# Fitting a minibinder to the strands of a CIAO1 homolog

An exposed beta strand poses two chemical problems at once. Its backbone needs hydrogen-bond partners, while the oily side chains nearby need a cover of matching shape. Our site, on the cytosolic iron-sulfur protein assembly protein CIAO1 homolog from Pentapetalae, presents both.

Target sequence: MENSDCEAQFAEGNIELKELQTLEGHTDRVWSVAWKPGSAAAPPTLSSCSGDKTIRIWQMNPSTGLFHCKEVLDETHTRTVRSCAWSPNGEFLATASFDATTAIWKQVGDEYEVVTTLEVLCY

Starting 89-residue minibinder: NKRRERVITILTLVLADGRRRLVAYITDGRTIYVYIINVPITPTDEQFERAARRFDGDDIDVTVRPTPISRTEMNVEIIVIRRDGDDDQ

Computed backbone of the complex, before any changes:
């Protein structure tokens, strides 16, 4: 699969960054964020993970174009949450912590629930 | 600035053809990490650096790390380092 033409799209044009919003709520360093994969019809959703031992789920309100904190995933990790990643279809979120675990979360209705916890392997 | 490490900044990336993409960035006080939704290819370091300079100024180094999510989607970690004006040991 040749990607030259796709790269030319970015190489040929000027791009601009315009600030939209600052998302506040975490009480310690945000270590990582991850966009939830999904259809264009679903509101954009972002996860963030932090030294405050939580993950936050942020979702755009389609009527305003602004994000709000939809949920705080807490009381699971006992140390800094270092990384978060979504499964390719967006059904699961993996959160890795310095507590030597990775939690796997699944959305059930409007909330996320831990479905399993794994021991973190070093890379 | 410790306060900047606790927040996420959402930006709109406006492409040359007028299409828009959402961008999230975070910082550890020295490095800015940038994540772009639904980019089929990564902007070159130079394209993003130019856009970032219009936003943040001239003293910026940029490193780009694409991470595939699916065949048509990528999370892109873009590392932007400010040389001065921040906490640079």
């Amino acid at each position: 699969m040749e990607n030259s033409d796709c790269e030319a799209q970015f190489a040929e044009g000027n791009i601009e960054l315009k600030e939209l919003q600052t998302l506040e709520g975490h009480t310690d360093r945000v270590w990582s964020v991850a966009w939830k994969p999904g259809s264009a019809a679903a509101p954009p959703t972002l996860s963030s993970c932090s030294g405050d031992k939580t993950i936050r789920i942020w979702q755009m309100n389609p009527s305003t174009g602004l994000f709000h904190c939809k949920e705080v995933l807490d009381e699971t990790h006992t140390r800094t949450v270092r990384s978060c990643a979504w499964s390719p279809n967006g059904e699961f979120l993996a959160t890795a912590s310095f507590d030597a675990t990775t939690a796997i979360w699944k959305q059930v209705g409007d909330e996320y629930e831990v479905v399993t916890t794994l021991e973190v392997l070093c890379y | 600035n410790k306060r900047r490490e606790r927040v996420i900044t959402i930006l709109t990336l406006v492409l040359a053809d007028g299409r828009r993409r959402l961008v999230a960035y975070i910082t550890d006080g020295r490095t800015i990490y940038v994540y772009i939704i639904n980019v089929p290819i990564t902007p070159t370091d130079e394209q993003f650096e130019r856009a970032a300079r219009r936003f943040d100024g001239d003293d910026i180094d940029v490193t780009v790390r694409p991470t595939p999510i699916s065949r048509t989607e990528m999370n892109v970690e873009i590392i932007v380092i400010r040389r001065d004006g921040d906490d640079d040991q």

All structures and binding effects here are computed rather than measured, and may be mistaken.

The binder's first strand pairs with the target backbone from Glu16 to Leu23, while its second and third strands pack around target Trp35. Each mutant is compared with the parent sequence, meaning the best design so far.

## Asp56Phe

Asp56, in the binder's helix, has no lasting contact with the target. Against the parent sequence, Asp56Phe is predicted to bind worse. The phenylalanine finds no stable partner either, and the binder shifts, trading contacts at its Glu5 and Arg6 for others. The cause of the shift is unclear.

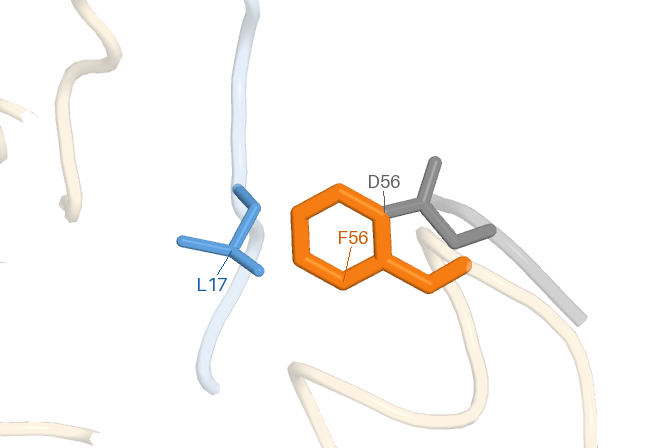
Asp56Phe near target Leu17, with the old side chain gray, the new one orange and target residues blue. Dashes in these pictures mark polar contacts in a single prediction; a bond that most other predictions lack is treated as absent in the text.

## Asp28Arg

Binder loop residue Asp28 forms a salt bridge with target Arg29. Predicted binding after Asp28Arg is about unchanged. The arginine lies against target Arg29 and Trp31 and hydrogen-bonds to the latter's backbone, while binder Glu5 takes over the bridge. Repulsion from nearby target Arg82 may offset any gain.

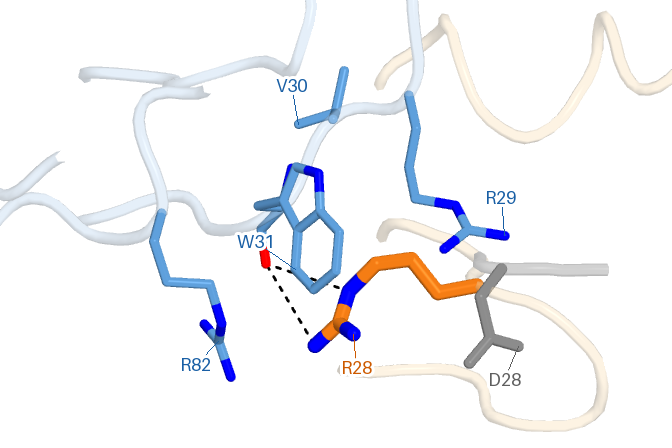
Asp28Arg with target Arg29, Val30, Trp31 and Arg82.

## Ile10His

Ile10, on the binder's first strand, pairs with the backbone of target Leu20 and Gln21 and nestles among Leu20, Leu23, Trp35 and Phe67. Were the binder to take on Ile10His, the predicted result would be a large loss of binding. The binder sits differently, with the histidine making no consistent contact. A polar ring probably suits this oily pocket poorly.

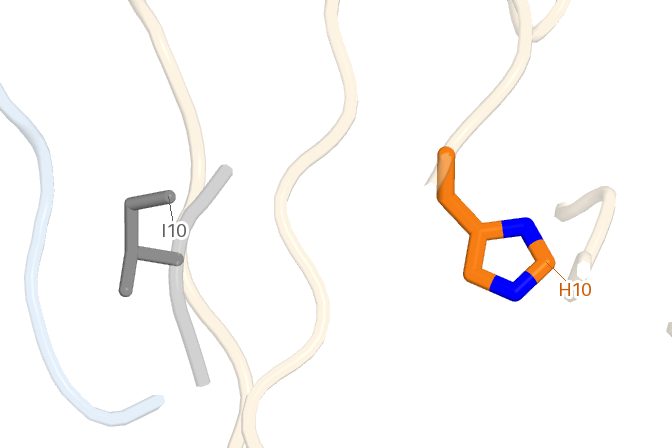
Ile10His, with the old binder laid onto the new pose.

## Ile10Phe

Phenylalanine offers the same pocket a larger hydrophobic group. Compared with the parent sequence, Ile10Phe is predicted to be far worse. No reliable bound arrangement emerges, suggesting that the pocket selects for shape as well as oiliness.

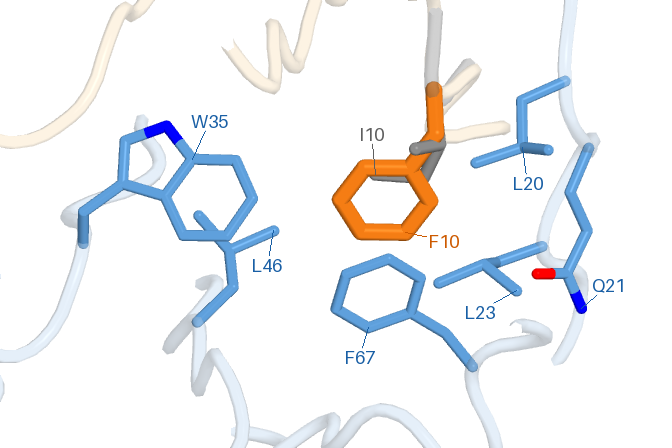
Ile10Phe with target Leu20, Leu23, Trp35 and Phe67.

## Ile10Gln

Glutamine replaces the same pocket-filling isoleucine with a flexible, polar chain. Modelled binding after Ile10Gln is sharply reduced, and the binder's placement becomes uncertain. Burying an amide in place of a compact, branched hydrocarbon is probably costly.

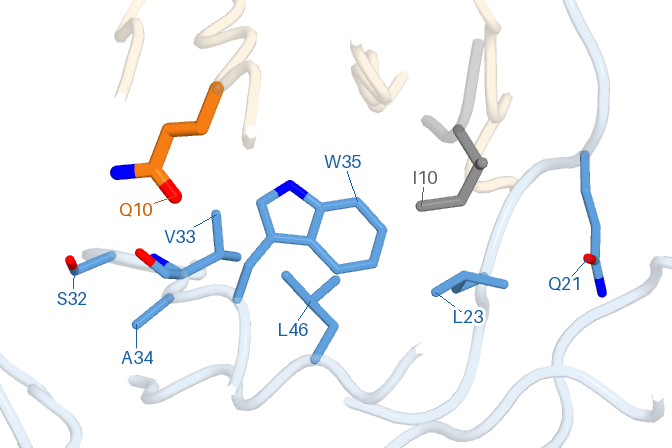
Ile10Gln laid onto the earlier pose, near target Leu23, Val33 and Trp35.

## Arg54Leu

From the binder's helix, Arg54 hydrogen-bonds to the backbone of target Ile15. Adopting Arg54Leu would leave predicted binding about where it is. The leucine rests against target Leu17, so hydrophobic contact may make up for the lost bond.

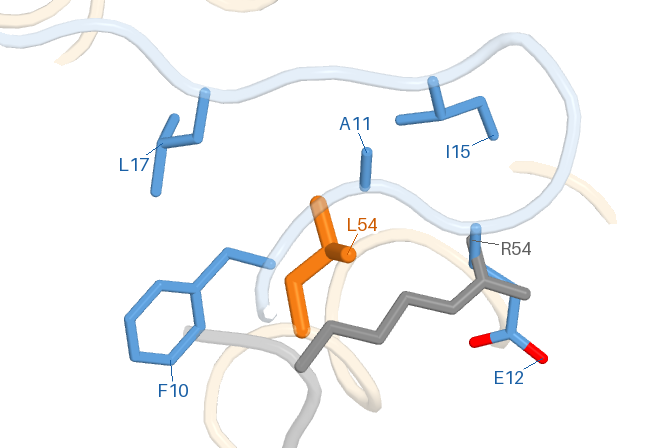
Arg54Leu near target Ile15 and Leu17, with the old binder laid onto the new pose.

## Leu22Ile

Leu22, on the binder's second strand, touches target Trp35, Pro44, Met60 and Phe67. Relative to the parent sequence, Leu22Ile is predicted to bind far worse. Isoleucine loses Met60 but keeps the other partners. That modest difference hardly explains the drop, though branching nearer the backbone may spoil a close fit.

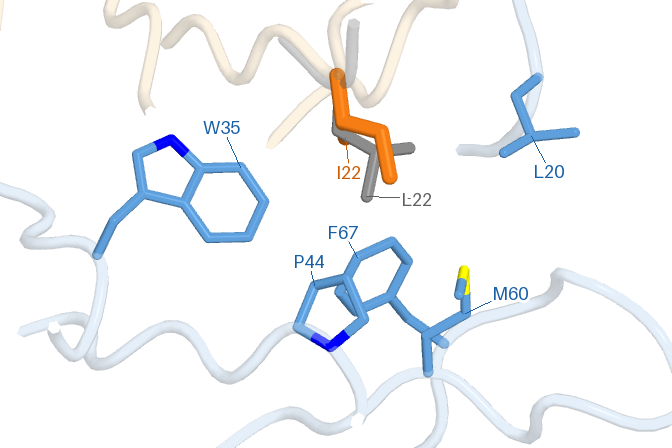
Leu22Ile with target Leu20, Trp35, Pro44, Met60 and Phe67.

## Phe48Met

Binder helix residue Phe48 has no persistent target contact in this parent sequence. Computed binding after Phe48Met is essentially unchanged. Methionine makes none either, and is plausibly an adequate hydrophobic substitute.

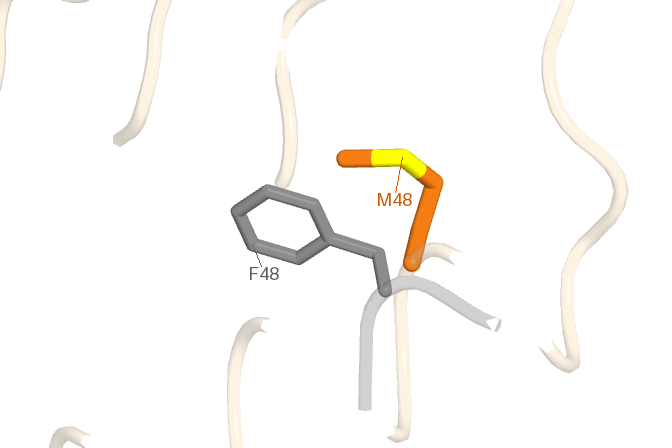
Phe48Met, with the old binder laid onto the new pose.

## Val23Ala

Val23, on the binder's second strand, only grazes target Leu17 and Trp35. Were the binder to take on Val23Ala, the predicted result would be a large improvement, so this mutant becomes the parent sequence.

Alanine just brushes Trp35, and the gains appear elsewhere: binder Asn1 touches and hydrogen-bonds to target Asp28, and binder Arg3 forms a salt bridge with target Glu24. A smaller side chain may let the binder settle better, but the local contacts do not show how.

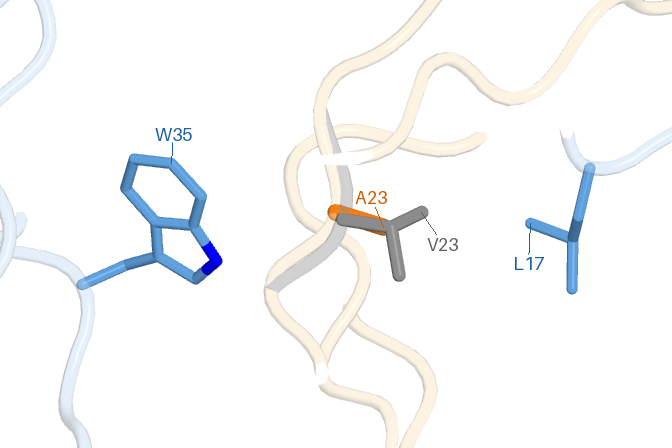
Val23Ala with target Leu17 and Trp35.

## Phe48Asp

In the new parent sequence, binder Phe48 leans on target Ile15. Against that reference, Phe48Asp is predicted to be far worse. The contact disappears, as do those from binder Asn1 to target Asp28 and binder Leu11 to target Leu17. Since methionine is tolerated in the earlier background, this position probably needs hydrophobic character more than a ring.

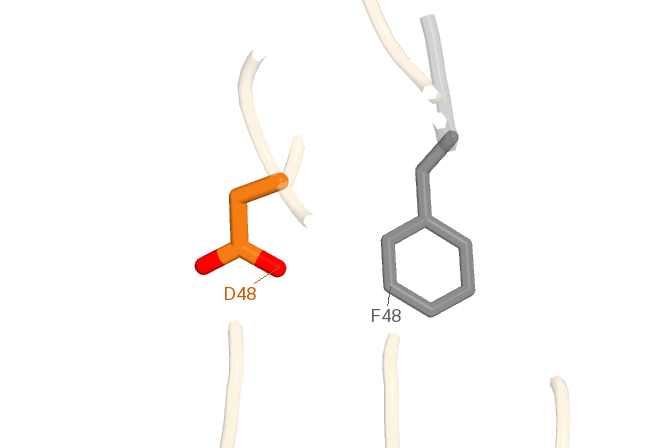
Phe48Asp, with the old binder laid onto the new pose.

## Glu46Ala

Glu46, in the binder's helix, has no regular partner on the target. Predicted binding after Glu46Ala stays about the same. Alanine has none either, so this charge seems to matter little to the interface.

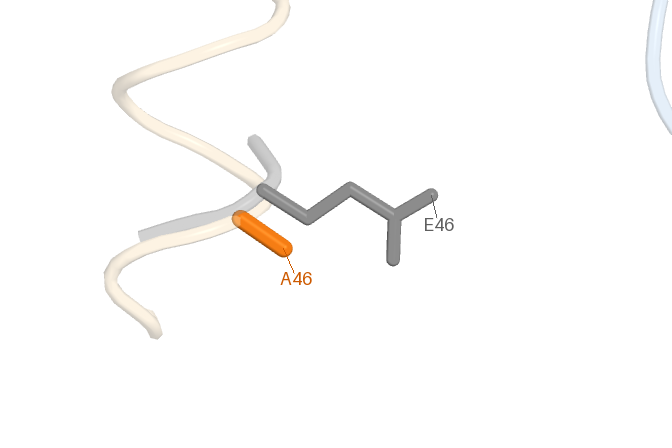
A close-up of Glu46Ala.

## Ala24Phe

Ala24, on the binder's second strand, fits against target Trp35 and Leu46. Introducing Ala24Phe would bring a large loss of predicted binding. The mutant has no dependable bound position, probably because a ring cannot fit where a methyl group does.

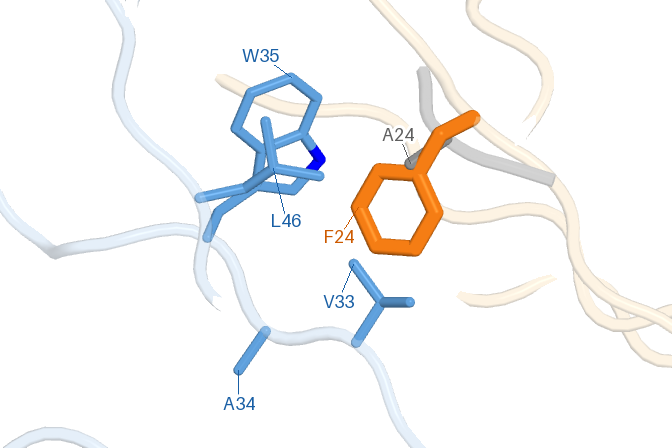
Ala24Phe with target Val33, Ala34, Trp35 and Leu46.

## Thr12Val

Thr12, on the binder's first strand, pairs backbone to backbone with target Lys18. Beside the parent sequence, Thr12Val is predicted to bind far worse. Valine only skims target Trp35, and both the backbone bond and binder Asn1's contacts with target Asp28 are lost. The two side chains are similar in shape, so threonine's hydroxyl may help position the strand.

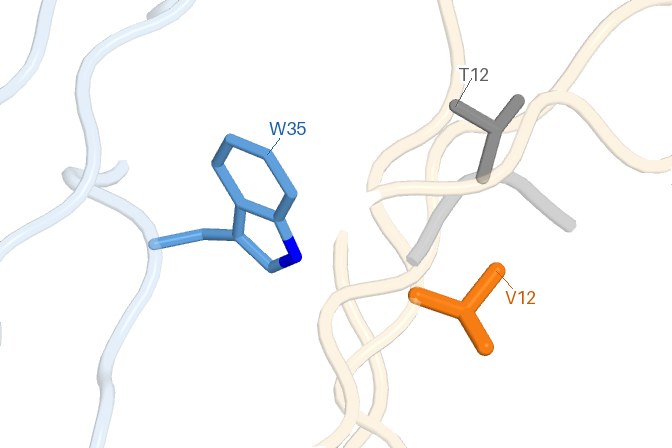
Thr12Val near target Trp35, with the old binder laid onto the new pose.

## Ile26Arg

Ile26, on the binder's second strand, contacts target Val30 and Ser32. Modelled binding after Ile26Arg is roughly unchanged. Arginine lies along target Trp31 and Ser32 and hydrogen-bonds to the backbone of Val30 and Trp31. Binder Glu5 replaces binder Asp28 in the salt bridge to target Arg29, and these exchanges appear to balance.

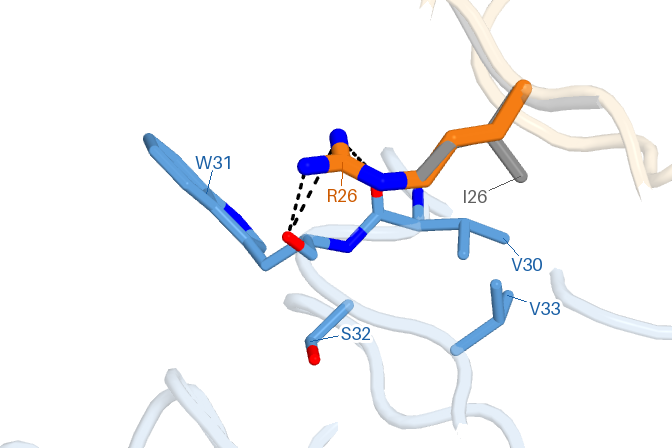
Ile26Arg with target Val30, Trp31, Ser32 and Val33.

## Leu15Arg

Leu15, on the binder's first strand, lightly touches target Asn14 and Ile15. Were the binder to carry Leu15Arg, much weaker binding would be expected. It docks differently, with the arginine against target Ala40. The leucine may support the binder's own fold, since its faint target contacts explain little.

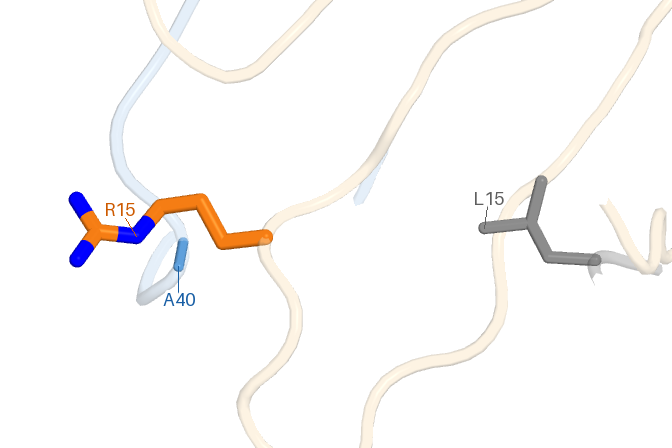
Leu15Arg near target Ala40, with the old binder laid onto the new pose.

## Asp56Phe with Ala23 in place

Binder Asp56 still lacks a stable target contact, but the parent sequence now carries Ala23. Against this reference, Asp56Phe is predicted to bind better, and it is carried forward.

The ring only grazes target Leu17, while neighboring binder Phe55 gains contact with target Lys18 and Glu19. Packing is lost between binder Val7 and target Glu24, and between binder Asp28 and target Arg29. The benefit may come from reseating the helix. The same change fares worse in the starting design, so its effect depends on the surrounding sequence.

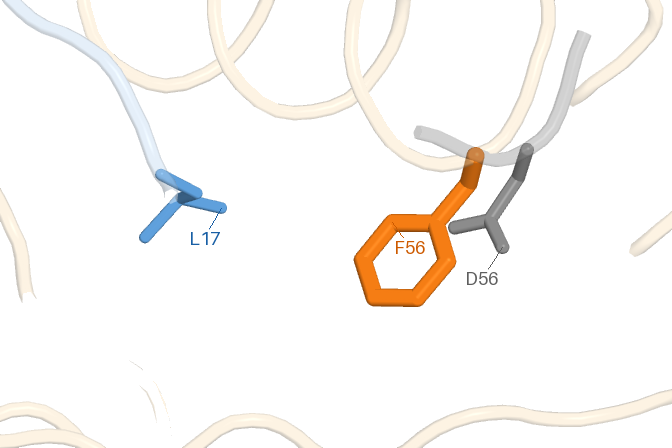
Asp56Phe with target Leu17.

## Arg3His

Binder loop residue Arg3 makes a salt bridge with target Glu24. Predicted binding after Arg3His is about unchanged. Histidine has no lasting contact and binder Asn1 lets go of target Asp28, while binder Ile26 picks up target Val33. These terminal contacts therefore seem unlikely to explain the benefit of Val23Ala.

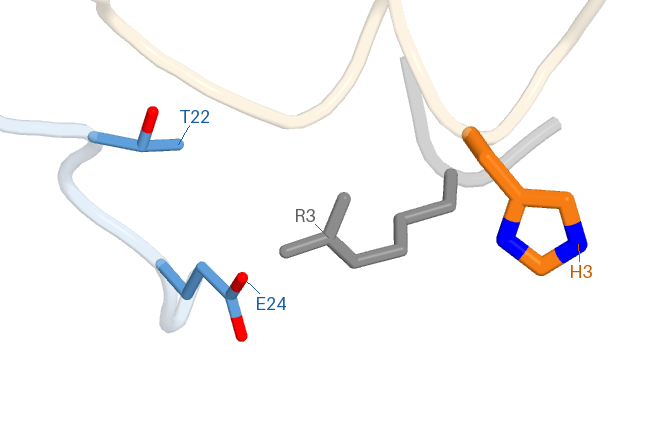
Arg3His with target Thr22 and Glu24.

## Thr12Phe

This change puts a ring at binder Thr12, the backbone partner of target Lys18. Taking on Thr12Phe would cause a large loss of predicted binding. The binder adopts another orientation, with the ring just brushing target Leu17 and Trp35. Like valine, phenylalanine lacks the hydroxyl, and its bulk may add to the problem.

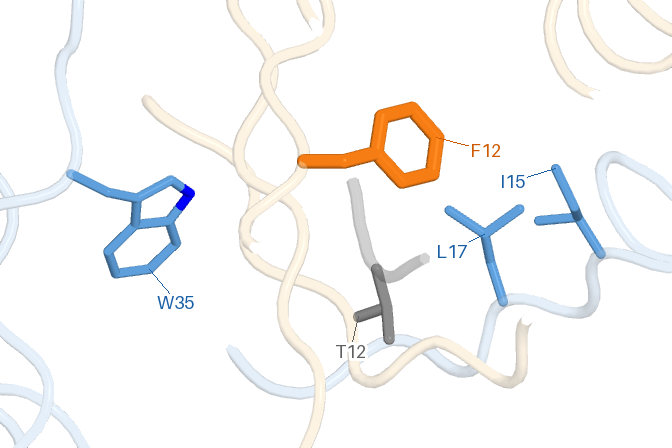
Thr12Phe near target Ile15, Leu17 and Trp35, with the old binder laid onto the new pose.

## Val23Ala/Asp56Phe and what the target wants

The best design in the series is Val23Ala/Asp56Phe, predicted to bind far better than the start, with a confidently modelled interface.

Its sequence: NKRRERVITILTLVLADGRRRLAAYITDGRTIYVYIINVPITPTDEQFERAARRFFGDDIDVTVRPTPISRTEMNVEIIVIRRDGDDDQ

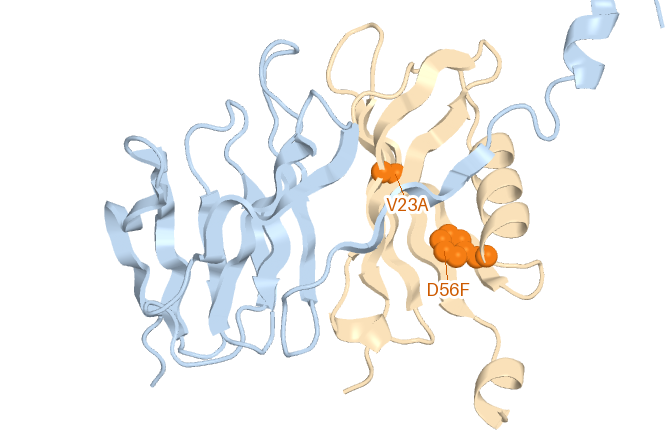
The final complex, with the target pale blue, the binder pale orange and the Val23Ala/Asp56Phe side chains as orange spheres.

The predictions favor a binder that pairs with the target backbone through positions 8, 10, 12 and 14 and fits closely around target Trp35. That fit calls for branched, hydrophobic Ile10, the particular shape of Leu22 and a small Ala24. Binder Ile8 also packs extensively, though no mutant tests it.

Around this core, the predictions prefer threonine at binder position 12, leucine at 15 and a hydrophobic residue at 48. They also favor alanine at 23 and, with it present, phenylalanine at 56, both probably acting indirectly. Binder positions 3, 26, 28, 46 and 54 tolerate the changes tried, suggesting that individual salt bridges matter less than core fit.

The changes to avoid, on these predictions, are polar or aromatic residues at binder position 10, bulk at 24 and charge at 15 or 48. Even conservative swaps deserve caution along the strands, where Leu22Ile and Thr12Val each sharply reduce predicted binding.